# Mutations in an antibody Fv against the mitochondrial 10 kDa heat shock protein

Target sequence: MATSIKSIRALAPLLDRVLVQRIKAEAKTASGIFLPESSVEKLNEAKVLAVGPGALDKKGNRLPMGVAVGDRVLIPQFGGSPVKAGEEEYQLFRDSEILAKINE

Starting Fv: VH: QVQLVQSGAEVKKPGASVKVSCKASGYTSAFDLINWMRQAPGQGLEWMGWIYIRDGKPKYADKFQGRVTFTLDTSISTAYMELSRLRSDDTAVYYCARSHIIHDYFDYWGQGTLVTVSS VL: DVVMTQSPLSLPVTLGQPASISCRSSQSLLDSYGSAYLHWYLQKPGQSPQLLIYKVYNRFSGVPDRFSGSGSGTDFTLKISRVEAEDVGVYYCMQSLHGPFTFGQGTKLEIK

The site on the heat shock protein centred on strands carrying Leu19, Lys47, Leu49 and Tyr90, bordered by helical Ile8 and Arg9. VH covered this patch in the starting design, with VH Asp104 forming a salt bridge to Lys47. In VL, CDR-L1 met Glu45 and the loop residues Ile23, Ala25, Glu26 and Leu43, while CDR-L3 reached Arg72 and Glu104.

Binder residues are marked VH or VL, and unmarked residues are the target's. Numbering runs sequentially along each chain, not by an antibody scheme. All structures and outcomes here were computed predictions, and none was measured in a lab.

## Round 1: VL Tyr33 to Met

VL Tyr33 to Met left the predicted hold on the target about as it was in the starting design. Methionine kept tyrosine's packing against Ile23, Ala25, Leu43 and Glu45 but lost its hydrogen bonds to the backbone of the last two, which suggests those bonds added little. The starting design was kept.

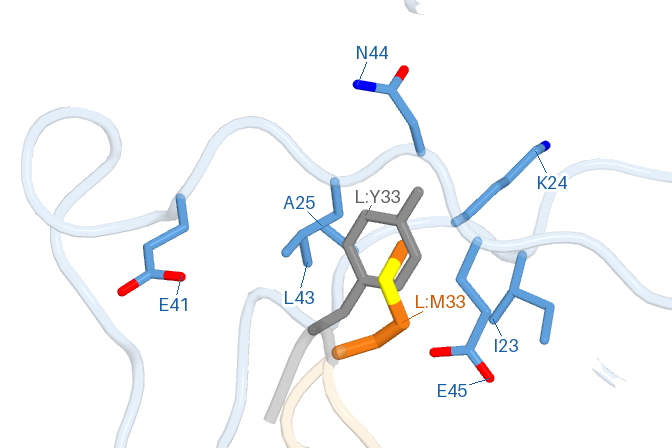
VL Tyr33 (gray) to Met (orange), with target residues including Ile23, Ala25, Leu43 and Glu45 in blue. Throughout, dashed lines are the polar contacts of just the one model drawn; a bond that most other predictions lack is treated as absent in the text.

## Round 2: VL Tyr33 to Ala

The VL Tyr33 to Ala mutant was expected to bind more avidly than the starting design. Of tyrosine's partners, alanine kept only Ile23, so the contacts do not explain the gain. A small side chain may have let CDR-L1 settle more easily against the target's loops. This became the best design so far.

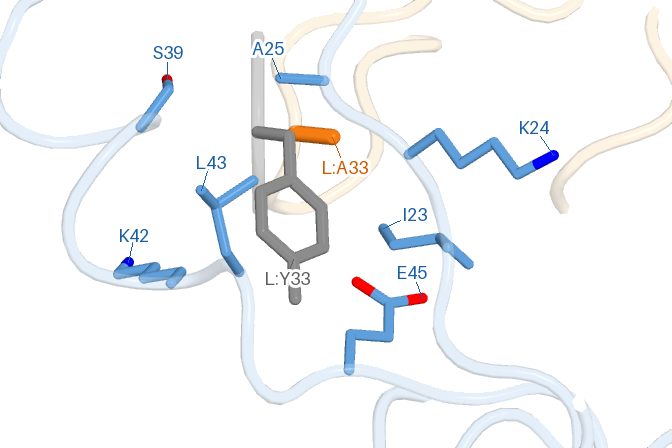
VL Tyr33 to Ala, with the target's Ile23, Ala25, Leu43 and Glu45.

## Round 3: VH Arg54 to Tyr

With VH Arg54 changed to Tyr, the complex was predicted to form far less readily than with the best design so far. This CDR-H2 arginine had hydrogen-bonded to the Leu11 backbone and rested against Ala50. A rigid ring may have been unable to follow the same path, although the mutant could not be placed reliably on the target. Arginine stayed.

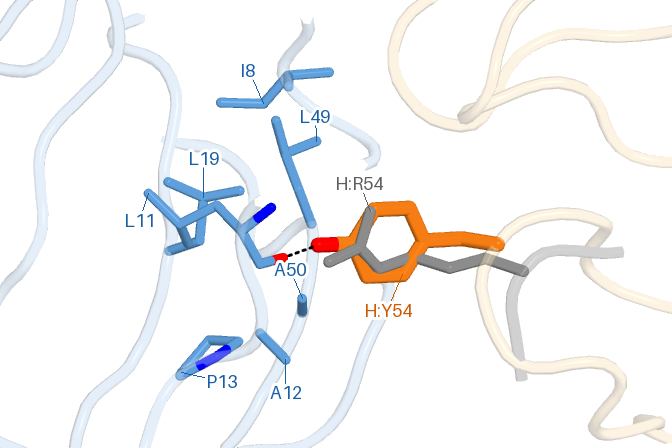
VH Arg54 to Tyr, near the target's Leu11, Ala12 and Ala50.

## Round 4: VH Arg54 to Lys

Our model suggested that VH Arg54 to Lys greatly hindered recognition of the target. No trustworthy structure emerged to show what became of the Leu11 and Ala50 contacts. Lysine keeps the positive charge but lacks arginine's flat guanidinium group, so charge alone was apparently not what this position needed. The mutation was dropped.

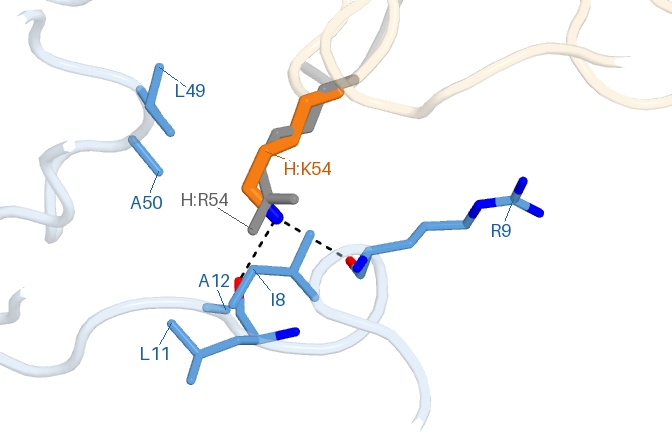
VH Arg54 to Lys, near the target's Arg9, Leu11 and Ala50.

## Round 5: VH Tyr52 to Trp and VL Leu97 to Gln

VH Tyr52 to Trp with VL Leu97 to Gln left the computed hold much looser than that of the best design so far. The tyrosine had bonded to the Leu49 backbone and lain against Leu49 and Val69, while the leucine had leaned on Arg72. The mutant's placement was uncertain. Tryptophan may have crowded the strand, but the two effects could not be separated, and neither mutation was kept.

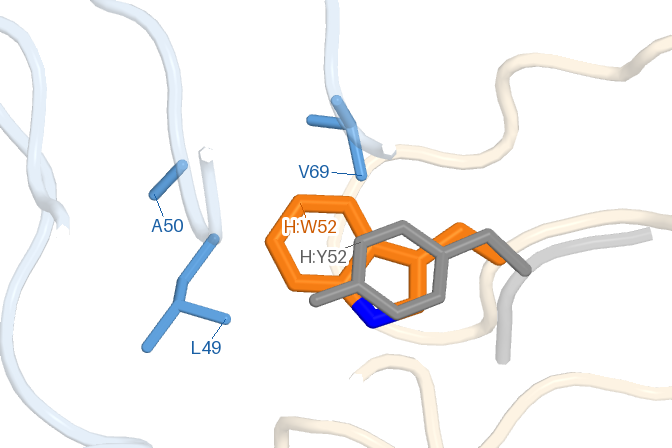
VH Tyr52 to Trp, with the target's Leu49, Ala50 and Val69.

## Round 6: VH Phe31 to Tyr

The VH Phe31 to Tyr mutant was predicted to bind far less avidly than the best design so far. This CDR-H1 phenylalanine had nestled among Ile8, Leu49 and Tyr90, whereas tyrosine gave no dependable complex. The only addition was a hydroxyl, which probably lacked room or a partner in that hydrophobic patch. Phenylalanine was retained.

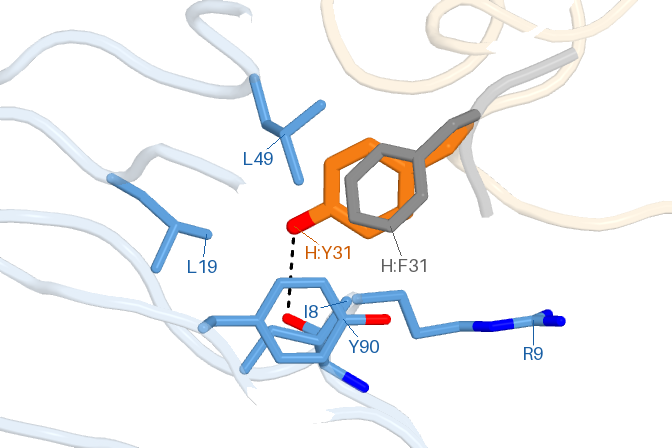
VH Phe31 to Tyr, among the target's Ile8, Leu19, Leu49 and Tyr90.

## Round 7: VH Arg54 to Tyr and VL Ser35 to Ile

After VH Arg54 to Tyr and VL Ser35 to Ile, the complex was expected to form much less readily. The arginine had engaged Leu11 and Ala50, and the serine had only grazed Glu26. The new contacts could not be assigned. The tyrosine had caused a large loss alone in round 3, so little could be learned about isoleucine. Both were discarded.

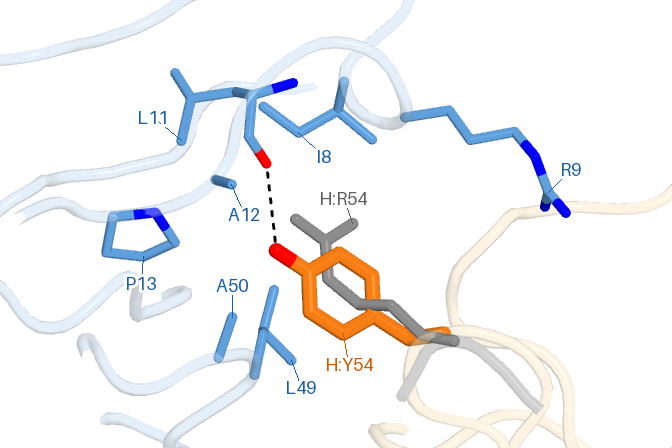
VH Arg54 to Tyr, with the target's Arg9, Leu11 and Ala50.

## Round 8: VL Ser35 to Thr

Our model suggested that VL Ser35 to Thr enhanced recognition over the best design so far. Both residues merely brushed Glu26, so no new contact accounted for the result. Threonine keeps the hydroxyl and adds a methyl branch, which may have steadied CDR-L1. The mutation was carried forward.

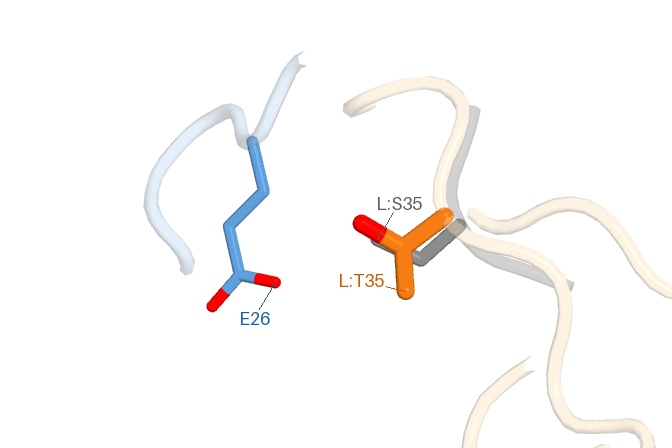
VL Ser35 to Thr, beside the target's Glu26.

## Round 9: VH Tyr52 to Val and VL Gly99 to Tyr

VH Tyr52 to Val with VL Gly99 to Tyr tightened the predicted hold relative to the best design so far. Valine gave up the hydrogen bond to the Leu49 backbone and only skimmed Val69. In CDR-L3, tyrosine lightly touched Lys47 and Gly70, where glycine had made no lasting contact.

Elsewhere, VH Trp50 came to rest on Val69 and Gly70, and VH Arg54 gained a bond to the Arg9 backbone. The benefit may have come from this resettling of neighbours, and neither mutation could be credited alone. Both were kept.

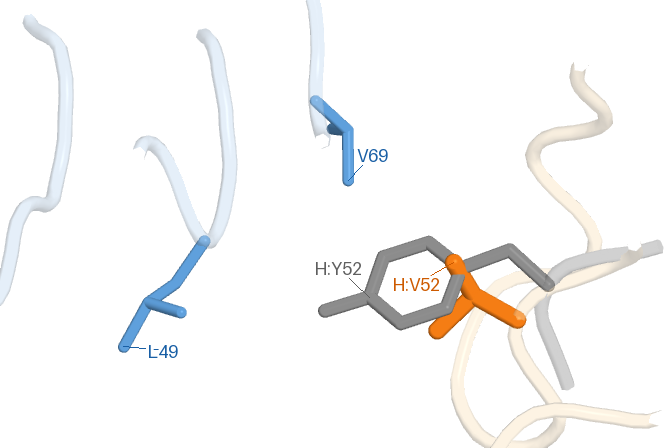
VH Tyr52 to Val, with the target's Leu49 and Val69.

## Round 10: VL Ala33 to Ile and VL Leu97 to His

The mutant combining VL Ala33 to Ile and VL Leu97 to His was expected to bind less avidly than the best design so far. Alanine had by now touched only Ala25, and isoleucine added Ile23, Lys24 and Leu43. Histidine stayed against Arg72 and added a hydrogen bond to it. However, VH Ile102 lost its packing with Gln21, as did VL Ser32 with Glu45. The local gains may have displaced more useful contacts, and the pair was dropped.

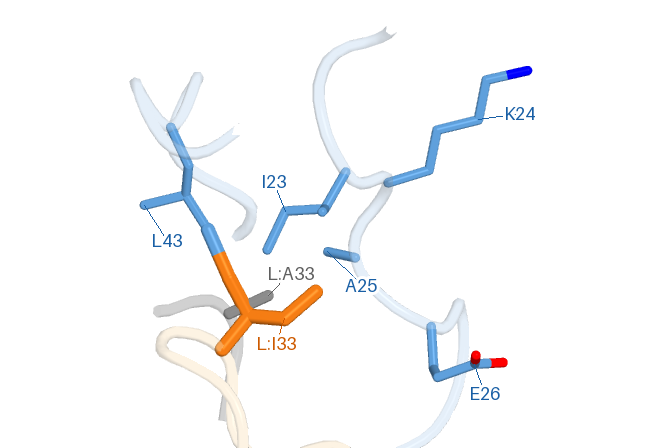
VL Ala33 to Ile, with the target's Ile23, Lys24, Ala25 and Leu43.

## Round 11: VH Phe31 to His

With VH Phe31 changed to His, the complex was predicted to form far less readily. Phenylalanine had again been seated against Ile8, Leu49 and Tyr90, and the histidine variant found no convincing position on the target. Together with round 6, this suggested that the patch tolerated polar atoms on the ring poorly. The best design so far was unchanged.

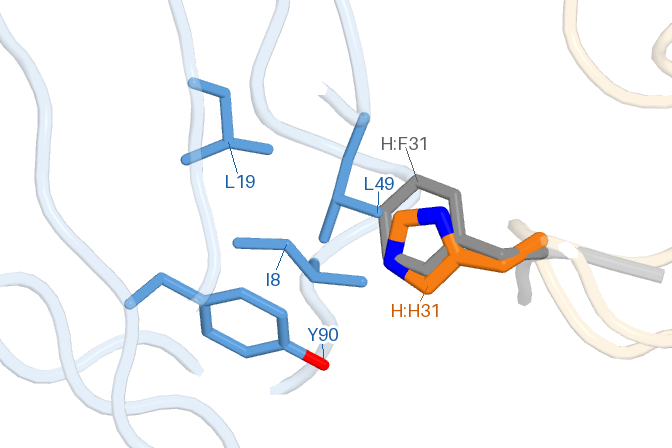
VH Phe31 to His, among the target's Ile8, Leu19, Leu49 and Tyr90.

## Round 12: VH Ser29 to Glu and VH Arg54 to Leu

Our model suggested that VH Ser29 to Glu with VH Arg54 to Leu hardly affected recognition. Glutamate, like serine, only grazed Arg9 and formed no salt bridge. Leucine traded arginine's hydrogen bonds to the Arg9 and Leu11 backbone for packing against Arg9.

Arginine was therefore replaceable here. Aliphatic packing may have compensated, though the glutamate or the mutations adopted since the tyrosine and lysine rounds could also have mattered. Neither change was taken forward.

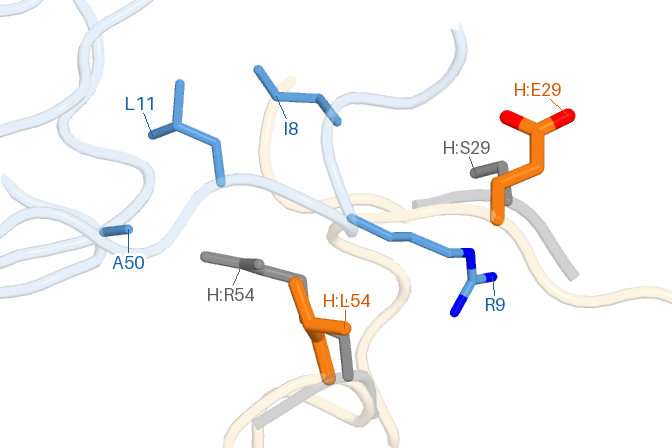
VH Arg54 to Leu and VH Ser29 to Glu, with the target's Ile8, Arg9, Leu11 and Ala50.

## Round 13: VH Tyr27 to Leu, VH Ile101 to Val and VL Tyr99 to Arg

VH Tyr27 to Leu, VH Ile101 to Val and VL Tyr99 to Arg together left the modelled hold tighter than that of the best design so far. Leucine just reached Arg9, where tyrosine had had no stable partner. In CDR-H3, valine preserved the main-chain hydrogen bond to Lys47 while its packing moved from Gly70 to Leu49 and Val69. Arginine replaced faint contacts with Lys47 and Gly70 by a salt bridge to Asp71.

Packing also appeared between VH Val52 and Val69, VH Arg54 and Ala50, and VL Ala33 and Ile23. Meanwhile VH Trp50 left Val69, and VH Arg54 lost its bond to Arg9. The new charge pair was a plausible contributor, but it was never tested alone. All three mutations were adopted.

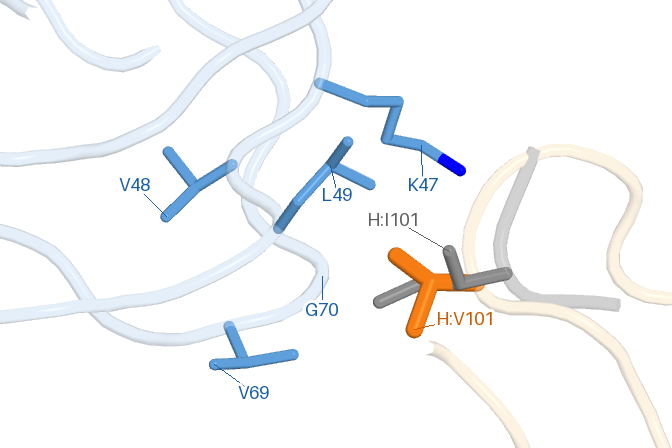
VH Ile101 to Val, with the target's Lys47, Leu49, Val69 and Gly70.

## Round 14: VL Leu97 to Asp

The VL Leu97 to Asp mutant was predicted to bind about as avidly as the best design so far. Aspartate turned leucine's packing against Arg72 into a salt bridge and hydrogen-bonded to Asn103, which VL His98 and VL Arg99 also engaged. In exchange, VL His98 left Glu104 and VL Ala33 left Ile23. Those losses, and the cost of stripping water from charged groups, may have cancelled the gains. Leucine stayed.

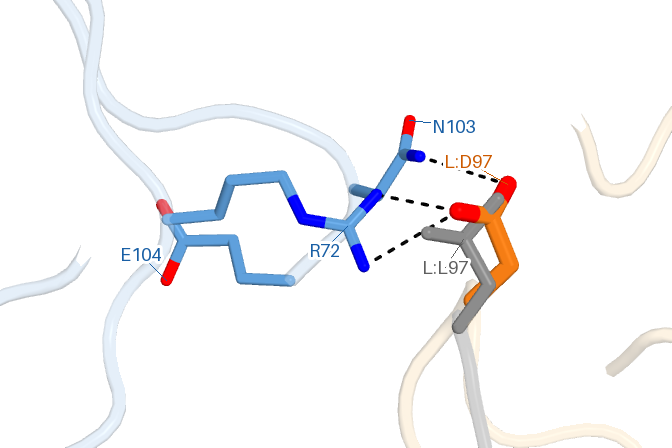
VL Leu97 to Asp, with the target's Arg72, Asn103 and Glu104.

## Round 15: VL Tyr57 to Ser

After VL Tyr57 to Ser, the complex was expected to form about as readily as before. This CDR-L2 tyrosine had lain against the target's Ala30, in a loop, while serine made no persistent contact. That packing appeared to be worth little. The mutation was not adopted.

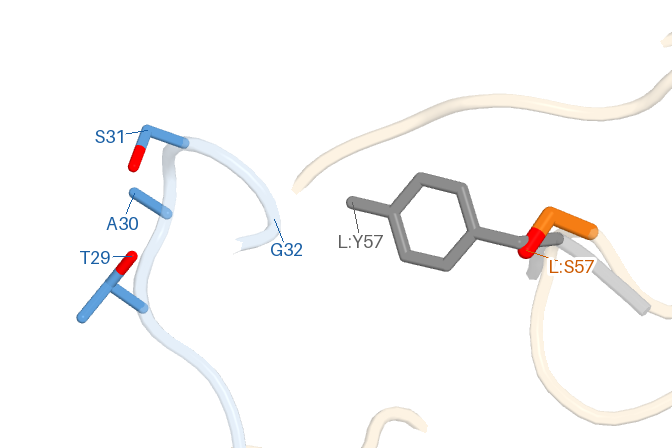
VL Tyr57 to Ser, near the target's Thr29, Ala30 and Ser31.

## Round 16: VL Asp31 to Gly and VL Arg99 to Asn

Our model suggested that VL Asp31 to Gly with VL Arg99 to Asn severely hindered recognition. Glycine lost aspartate's packing against Ile23 and scarcely reached Arg72, while asparagine gave up the Asp71 salt bridge without finding another partner. VL Ser32 also lost its packing and main-chain hydrogen bond with Glu45, and VL Ala33 left Ile23, although VL Tyr57 picked up Lys28. A more flexible CDR-L1, the missing charge pair or both could have been responsible. The pair was rejected.

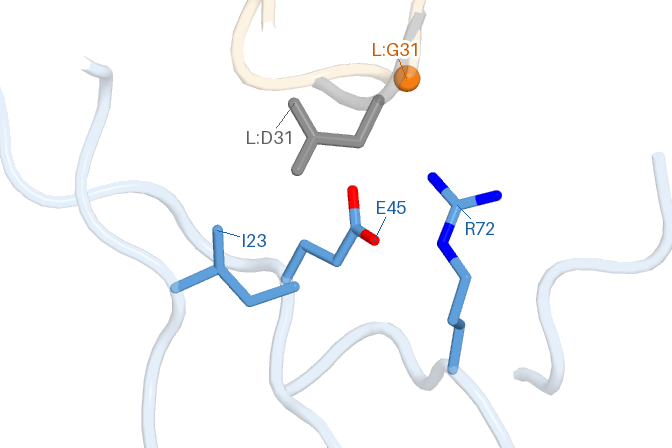
VL Asp31 to Gly, with the target's Ile23, Glu45 and Arg72.

## Round 17: VL Tyr57 to Thr

VL Tyr57 to Thr left the predicted hold about level with that of the best design so far. Like serine, threonine lost the contact with the target's Ala30 and gained none, again suggesting that this position contributed little. Tyrosine was kept.

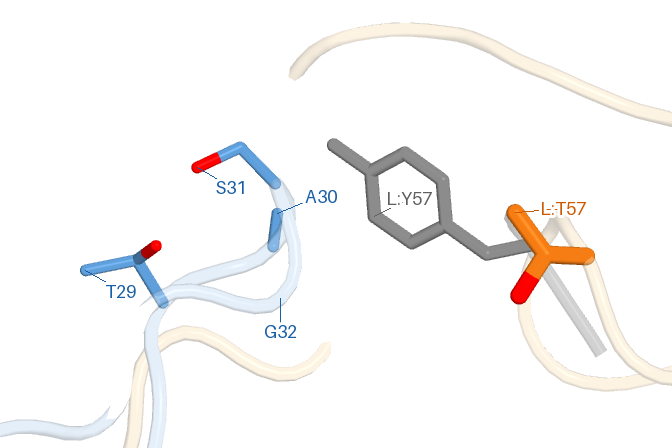
VL Tyr57 to Thr, near the target's Thr29, Ala30 and Ser31.

## The resulting design

The best design overall came from round 13: VH: QVQLVQSGAEVKKPGASVKVSCKASGLTSAFDLINWMRQAPGQGLEWMGWIVIRDGKPKYADKFQGRVTFTLDTSISTAYMELSRLRSDDTAVYYCARSHVIHDYFDYWGQGTLVTVSS VL: DVVMTQSPLSLPVTLGQPASISCRSSQSLLDSAGTAYLHWYLQKPGQSPQLLIYKVYNRFSGVPDRFSGSGSGTDFTLKISRVEAEDVGVYYCMQSLHRPFTFGQGTKLEIK

It carried VH Tyr27 to Leu, VH Tyr52 to Val, VH Ile101 to Val, VL Tyr33 to Ala, VL Ser35 to Thr and VL Gly99 to Arg. Its predicted binding was far better than the starting design's, and its interface was modelled with confidence.

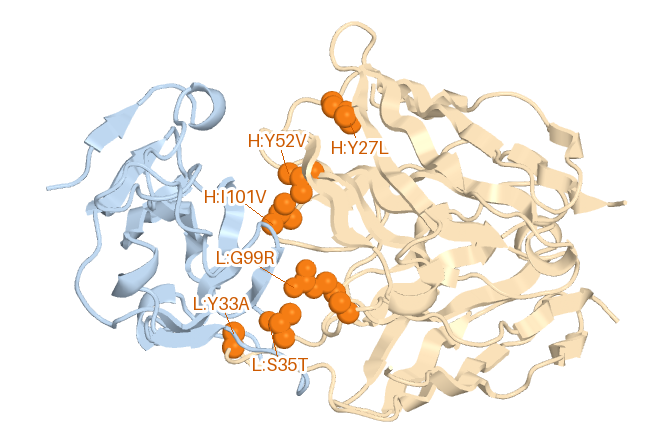
The final complex, with the target pale blue, the binder pale orange and side chains that differ from the start as orange spheres.

## What this target wants from a binder

The predictions favored a nonpolar phenylalanine at VH 31, against Ile8, Leu19, Leu49 and Tyr90. They also favored arginine at VH 54, bonding to the Leu11 backbone, although leucine was tolerated in one combination. Valines at VH 52 and VH 101 beside Val69, and an arginine at VL 99 facing Asp71, belonged to favored combinations but were not tested singly. VH Ile102 on Leu49, VH Asp104 on Lys47 and VL Ser32 on Glu45 also supported the interface and were never varied.

In CDR-L1, the predictions preferred a small alanine at VL 33 and threonine at VL 35. VL 57 accepted small polar residues, and VL 97 took either leucine or aspartate opposite Arg72.

They disfavored polar rings at VH 31 and tyrosine or lysine at VH 54. Pairs containing tryptophan at VH 52 or isoleucine at VL 33 also fared poorly, as did glycine at VL 31 with asparagine at VL 99. Added contacts at a mutated residue did not reliably improve predicted binding, so each is best weighed against what the rest of the interface gives up.